# Side-chain swaps in a nanobody against a DUF3850 protein

Our target is a DUF3850 domain-containing protein from Enterobacterales: MRKIHCLKITPEHFEAVCNGTKKAELRINDRNFHCGDYLLLCEFKSEFTPDVILVEVTHILPVKDFINSGSDWVVLSISTTPHDYAIEILAAKLRELS

Our starting binder is this nanobody, numbered sequentially along its chain: EVQLVESGGGLVKPGGSLRLSCAASGFPVDSAFMAWFRQAPGKEREFVSAIFGSGRTYYVDSVKGRFTISRDNAKNSLYLQMNSLRAEDTAVYYCAALGVDGGTDELLGYWGQGTLVTVSS

Predicted starting complex, target first:
Amino acid sequence: MRKIHCLKITPEHFEAVCNGTKKAELRINDRNFHCGDYLLLCEFKSEFTPDVILVEVTHILPVKDFINSGSDWVVLSISTTPHDYAIEILAAKLRELS
Amino acid sequence: EVQLVESGGGLVKPGGSLRLSCAASGFPVDSAFMAWFRQAPGKEREFVSAIFGSGRTYYVDSVKGRFTISRDNAKNSLYLQMNSLRAEDTAVYYCAALGVDGGTDELLGYWGQGTLVTVSS
């Protein structure tokens, strides 16, 4: 089952994801990310703004493969989800949570 | 604590109009994602319309051009304007919102108890 992970993102990074220039996220894998999962990226300054974007995780690169530290960091390759598709995914999630 | 309370349902003739309201408490209506669903007797709950925090809207094809979703941030309320109503629009209408549990970071669904809309001669 594909999961939707809610993650905070800075306004600068949010804008870059939205305009397509940022295609990766560096995160601690404390959520058990899998390819095909979605990230709901929630813009956050000192508080949440109304802006969100849904992206799909297309690839996961464990950082420990390149840095001998034992860290839980991963690089998540992400792809933006077309608006109509994003709505279907979120509506289906709401229906599941009823 | 989050509560959603629908109102505005009732009996209306085909071709008529109704406006549903959803009063929200415990979170702002311009949050990430709010939606209207409906459930006809003997059927599954189906998606009708949604609005993002940004104001972007979506409608299923069967209601496009007839229904309009909107919100009033001052009253912290979500609305569904329903025009040109048909018998097949008869259902219990639910207001819903997608939230996050602060302790677990899991997505939560918040639902109202529903308001009945009957379209009948």

Every structure and every effect on binding here comes from computation, with nothing measured in a lab.

## 1. Positions 35 and 109

We begin with two binder swaps, A to G at position 35 and G to T at position 109, which together are predicted to weaken binding severely. Both original residues graze target L94, and G109 also brushes target L97. The variant has no reliable pose, so we cannot trace the damage to either swap. The starting design remains our baseline.

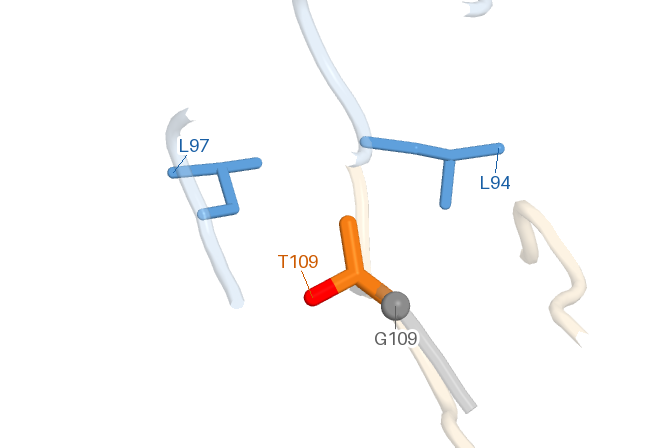
G to T at position 109, with the old residue in gray, the new one in orange, and target L94 and L97 in blue. Dashes in these pictures mark polar contacts in a single prediction; a bond that most other predictions lack is treated as absent in the text.

## 2. Position 97

A to N at position 97, in CDR3, leaves predicted binding about where it was. Alanine and asparagine alike only skim target L94, which suggests that this side chain does little at the interface. Neighbouring binder L98 picks up target L90, to no evident benefit, and we keep the baseline.

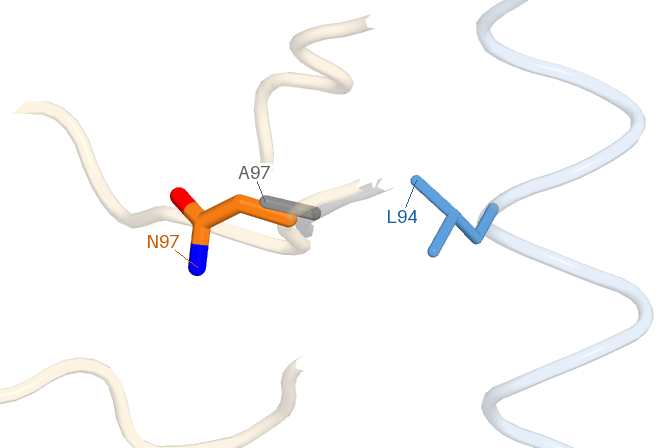
A to N at position 97, beside target L94.

## 3. Positions 98 and 107

Now take L to I at position 98 with L to F at position 107. This CDR3 pair is predicted to weaken binding.

Yet binder I98 keeps target L94 and adds L90, while binder F107 keeps target I4 and K93 and adds C6, L40 and L97. The extra packing does not explain the loss, and either swap could be responsible. Both leucines stay.

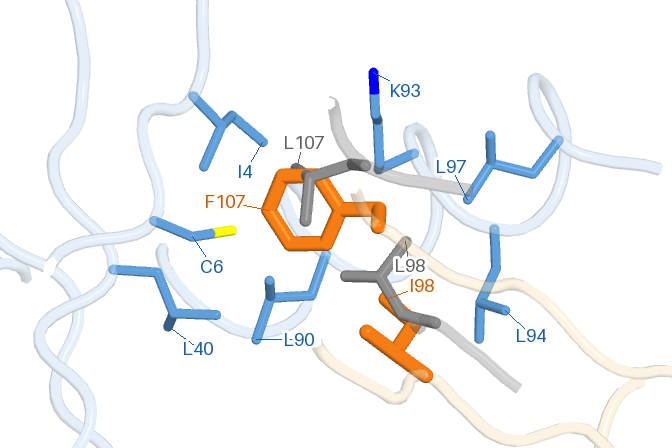
L to I at position 98 and L to F at position 107, among target I4, C6, L40, L90, K93, L94 and L97.

## 4. Positions 97 and 107

With A to I at position 97 and L to Q at position 107, the prediction is weaker binding. Binder I97 hardly reaches target L94, much like the alanine. Binder Q107, though, gives up the leucine's packing against target I4 and K93 and finds no lasting partner. A polar amide plausibly suits that patch poorly, but the pairing leaves the blame uncertain. We take neither swap.

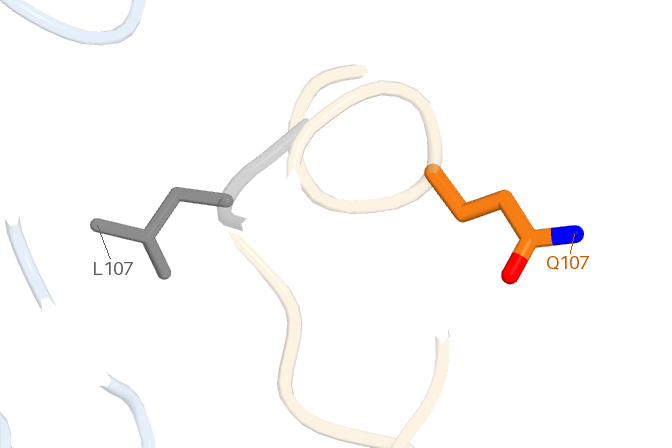
L to Q at position 107, with the old binder laid onto the new pose and no target residue near enough to draw.

## 5. Position 107

What about L to I at position 107? Predicted binding is essentially unchanged. Isoleucine holds on to target I4 and K93 and also touches C6, so this patch seems to accept either shape of medium-sized aliphatic side chain. The baseline keeps its leucine.

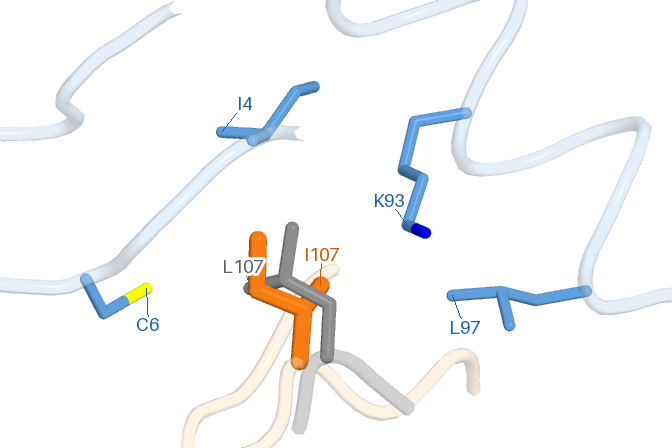
L to I at position 107, with target I4, C6, K93 and L97.

## 6. Position 53

Over in CDR2, G to L at position 53 is predicted to weaken binding. The glycine just brushes target P50, whereas leucine rests against target P50 and V52. Those contacts look harmless. Perhaps the loop needs a backbone shape that glycine adopts more easily, or has little space for a side chain. We stay with glycine.

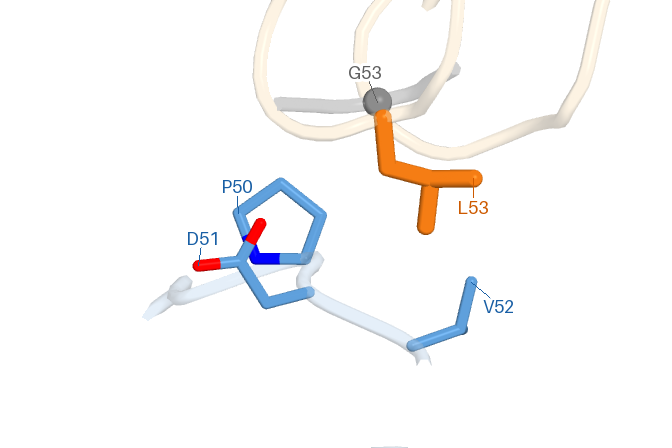
G to L at position 53, next to target P50, D51 and V52.

## 7. Position 98

L to Y at position 98 weakens predicted binding. Leucine lies against target L94, in a helix. Tyrosine keeps that contact, hydrogen bonds to the L94 backbone and reaches target L97, but the whole binder shifts.

Some contacts form elsewhere, while binder F33 loses target L90, binder F37 loses target A91, and binder R56 loses its hydrogen bond to target H83. Accommodating the ring apparently costs more than it returns, and the baseline stands.

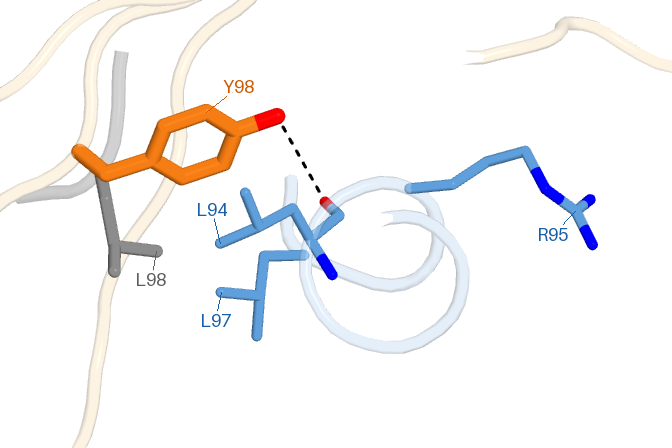
L to Y at position 98 near target L94, R95 and L97, with the old binder laid onto the new pose.

## 8. Position 109

Next comes G to P at position 109, and binding is predicted to weaken. Proline turns the glycine's glancing contact with target L97 into proper packing, but binder R45, in the framework, loses its backbone hydrogen bond to target R95. The rigid ring may disturb how this end of CDR3 settles. Glycine stays.

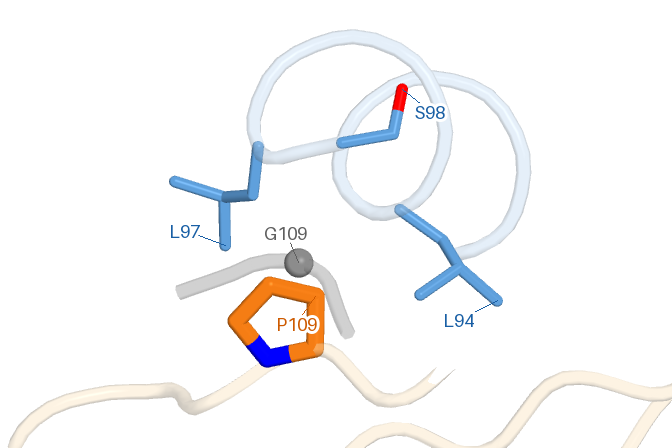
G to P at position 109, with target L94, L97 and S98.

## 9. Positions 53 and 100

Combining G to L at position 53 with V to Y at position 100 is predicted to weaken binding. Binder L53 again meets target P50 and V52, and binder Y100 simply takes over the valine's contact with target C6. The hydrogen bond from binder R56 to target H83 disappears. Since L53 is unfavourable alone, we learn little about the tyrosine, and we carry neither forward.

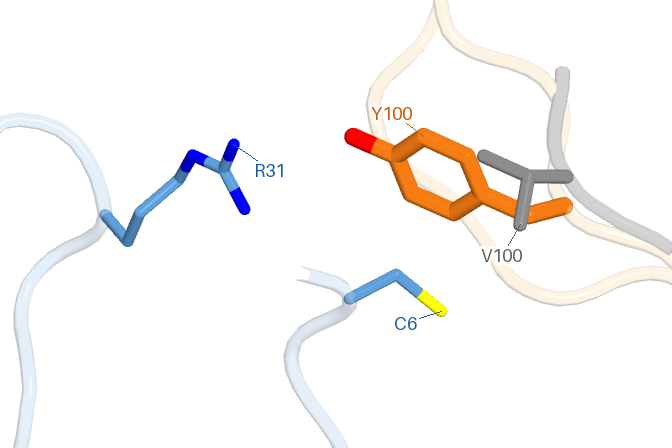
V to Y at position 100, near target C6 and R31.

## 10. Positions 54 and 105

Here we have S to N at position 54 and D to L at position 105, a pair predicted to strengthen binding. Binder N54, like the serine, only grazes target P50 and D51. The clearer change is in CDR3, where position 105 trades a salt bridge with target R31 for packing against target K8 and F48. Binder L98 also gains target L90.

An aromatic ring and a lysine's hydrocarbon stem make good neighbours for leucine, which may explain the gain, although neither swap is tested alone. Both enter the new baseline.

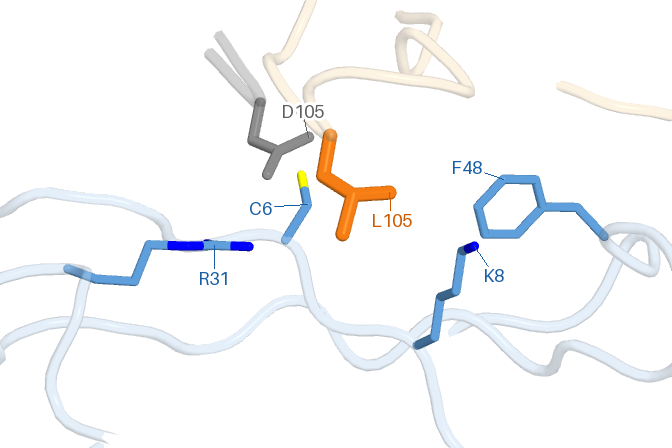
D to L at position 105, among target C6, K8, R31 and F48.

## 11. Positions 53 and 107

G to W at position 53 and L to W at position 107 together give weaker predicted binding. Binder W53 reaches target V52 and L90. Binder W107 retains target I4, C6 and K93, adds L40 and L90, and hydrogen bonds to the I4 backbone.

Among the changes elsewhere, binder F47 comes away from target I87. The bulky rings may be gaining local contacts at the expense of overall fit, and we leave both behind.

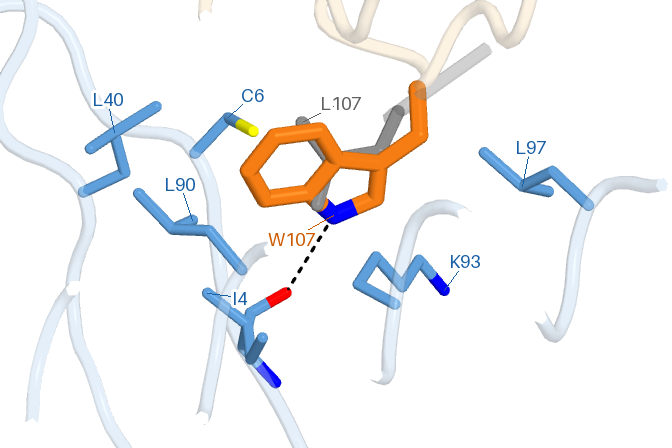
L to W at position 107, with target I4, C6, L40, L90, K93 and L97.

## 12. Position 52

F to Y at position 52, in CDR2, makes little difference to predicted binding. The ring still lies on target I87 and L90, and it exchanges target V52 for H83. The added hydroxyl seems tolerated without being useful, so the baseline is unchanged.

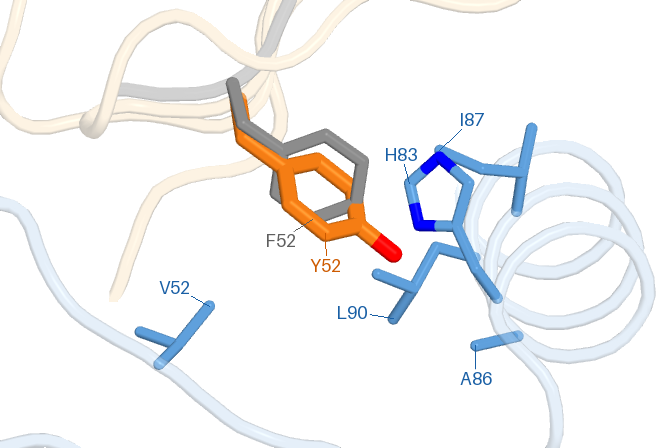
F to Y at position 52, facing target V52, H83, A86, I87 and L90.

## 13. Position 52

At the same site, F to M at position 52 is predicted to strengthen binding. Methionine keeps target I87 and L90 and lets go of target V52. Nearby, binder T57 gains a backbone hydrogen bond to target H83, and binder Y58 gains a hydrogen bond to target E88.

A slim, flexible side chain may let CDR2 settle against the helix in a way that neither ring allows. This variant becomes the baseline.

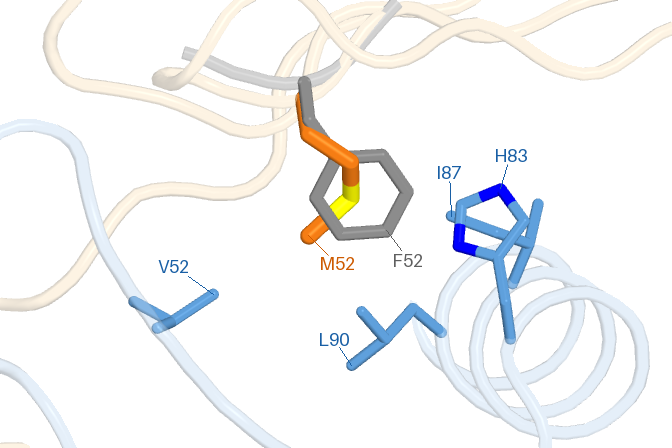
F to M at position 52, with target V52, H83, I87 and L90.

## 14. Position 110

With Y to W at position 110, predicted binding holds roughly steady. Both rings make only marginal contact with target L94, so the larger one presumably has little surface to work with. We keep the tyrosine.

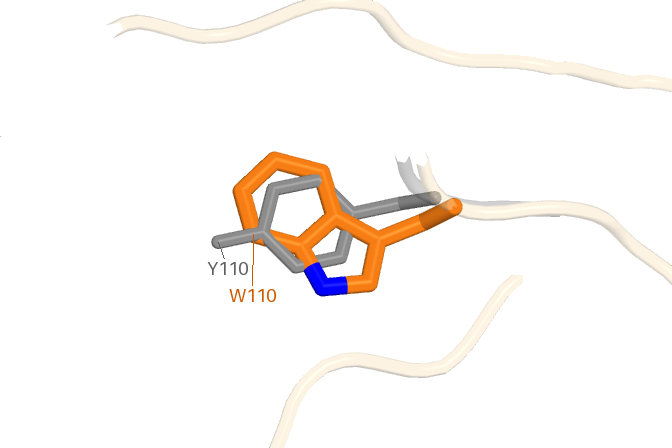
Y to W at position 110, with no target residue close enough to show.

## 15. Positions 52 and 105

M to F at position 52 and L to D at position 105 restore two starting residues, and the variant is predicted to weaken binding. Binder F52 touches more of the target than methionine does, but the hydrogen bonds from binder T57 and Y58 vanish. Binder D105 forms salt bridges with target K8 and R31 in place of the leucine's packing on C6, K8 and F48.

Salt bridges must repay the cost of stripping water from their charges, and these may fall short, though position 52 could account for the loss by itself. The baseline keeps M52 and L105.

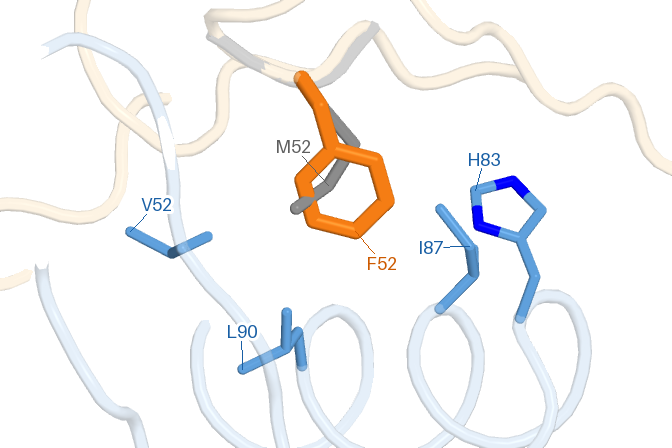
M to F at position 52, against target V52, H83, I87 and L90.

## 16. Positions 97 and 109

A to Q at position 97, together with G to F at position 109, is predicted to weaken binding drastically. Both original residues sit at the edge of contact with target L94, and the variant yields no dependable pose to inspect. The earlier variants make position 109 the likelier culprit, without proving it. We discard the pair.

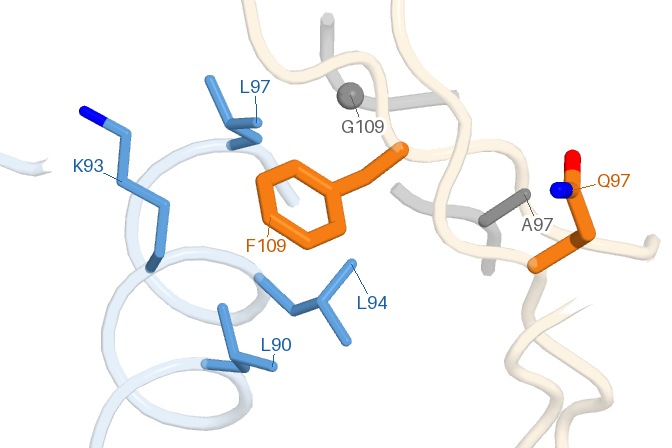
A to Q at position 97 and G to F at position 109, with target L90, K93, L94 and L97.

## 17. Positions 33 and 99

Now consider F to M at position 33, in CDR1, and G to L at position 99, in CDR3. Together they are predicted to strengthen binding.

The contacts offer no clear reason. Binder F33 spans target I87, L90, A91 and L94, whereas M33 touches only L90, and position 99 has no stable target partner before or after. Binder Y58 gains packing on target E88 and binder V100 on target C42, but binder M52 loses target L90 and binder T57 loses its hydrogen bond. Leucine might steady CDR3, or methionine might ease crowding. Both join the baseline.

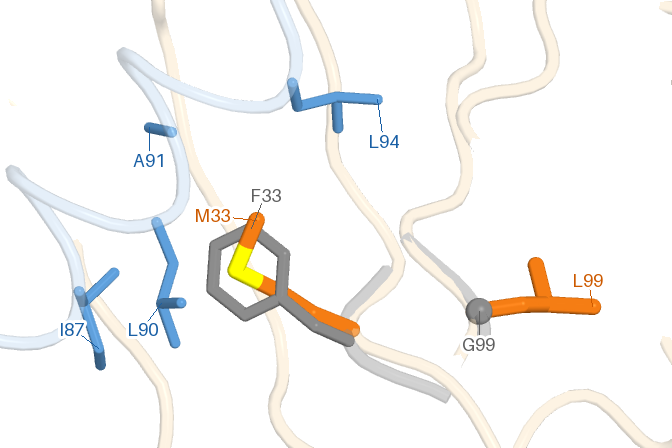
F to M at position 33 and G to L at position 99, with target I87, L90, A91 and L94.

## 18. Position 98

For L to K at position 98, the prediction is far weaker binding. The leucine nestles against target L90 and L94, and with lysine the binder cannot be placed with confidence. Burying a charge between those hydrophobic side chains is probably very costly. Leucine stays.

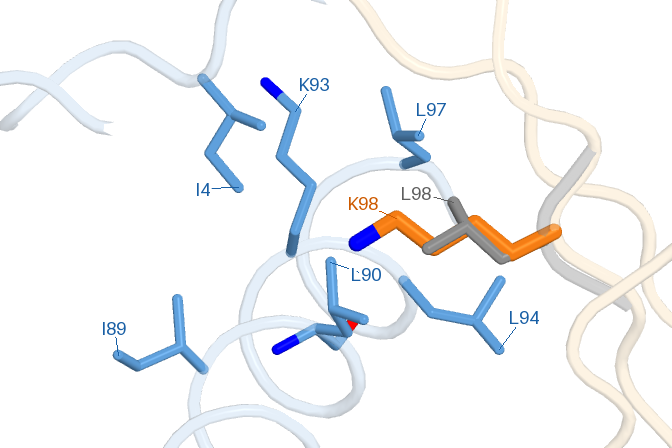
L to K at position 98, with the variant laid onto the earlier pose near target L90, K93, L94 and L97.

## 19. Position 109

G to M at position 109 is predicted to weaken binding sharply. Glycine lies just within reach of target L94 and L97, while the methionine variant has no trustworthy pose. This swap comes alone, so we can assign the loss to it. Along with the threonine, proline and phenylalanine variants, it suggests a need for glycine's small size or backbone freedom. The baseline holds.

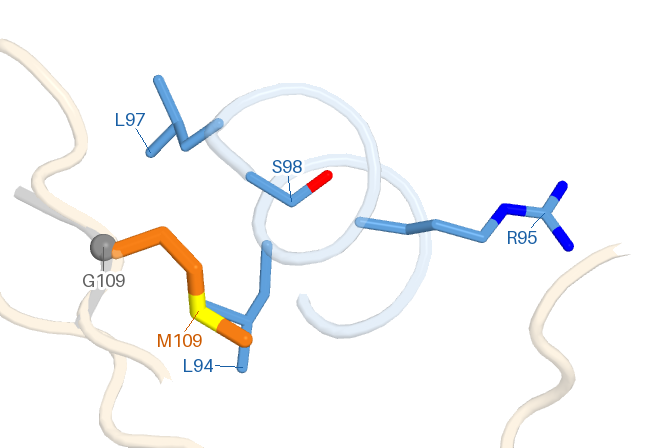
G to M at position 109, with the variant laid onto the earlier pose beside target L94, R95, L97 and S98.

## What this target wants from a binder

The best design overall is variant 17: EVQLVESGGGLVKPGGSLRLSCAASGFPVDSAMMAWFRQAPGKEREFVSAIMGNGRTYYVDSVKGRFTISRDNAKNSLYLQMNSLRAEDTAVYYCAALLVDGGTLELLGYWGQGTLVTVSS

It carries F to M at position 33, F to M at position 52, S to N at position 54, G to L at position 99 and D to L at position 105. It is predicted to bind far more strongly than the start, through a confidently modelled interface.

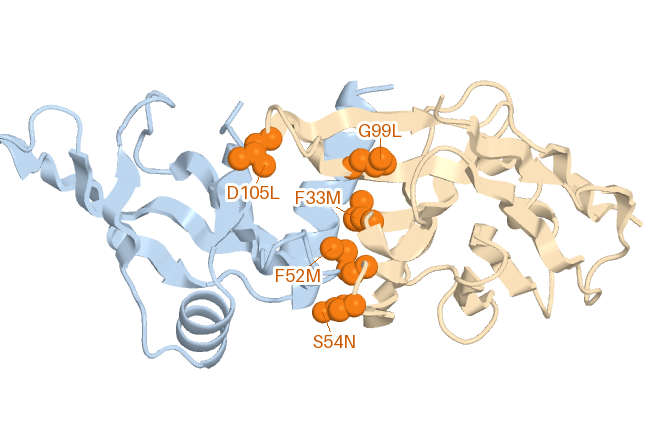
The final complex, with the target in pale blue, the binder in pale orange and the side chains that differ from the start as orange spheres.

The predictions favor hydrophobic cover for the target's helical face at I87, L90, A91 and L94, supplied by binder M33, F37, F47, M52, A96, L98 and W111. They prefer flexible methionine to a ring at position 52, and leucine at 98. Binder V100, L105 and L107 extend that aliphatic packing over target I4, C6, K8, C42 and F48, with isoleucine doing about as well at 107.

Around this core, the model places hydrogen bonds from binder R45 to target R95, binder N54 to target P50 and D51, binder R56 to target H83, and binder Y58 to target E88, though no variant isolates their worth.

The predictions also favor keeping glycine at binder positions 53 and 109, avoiding lysine or tyrosine at 98 and, less certainly, avoiding polar or aromatic side chains at 107. Several variants add contacts and still lose ground, so how a side chain fits seems to matter more than how much it touches.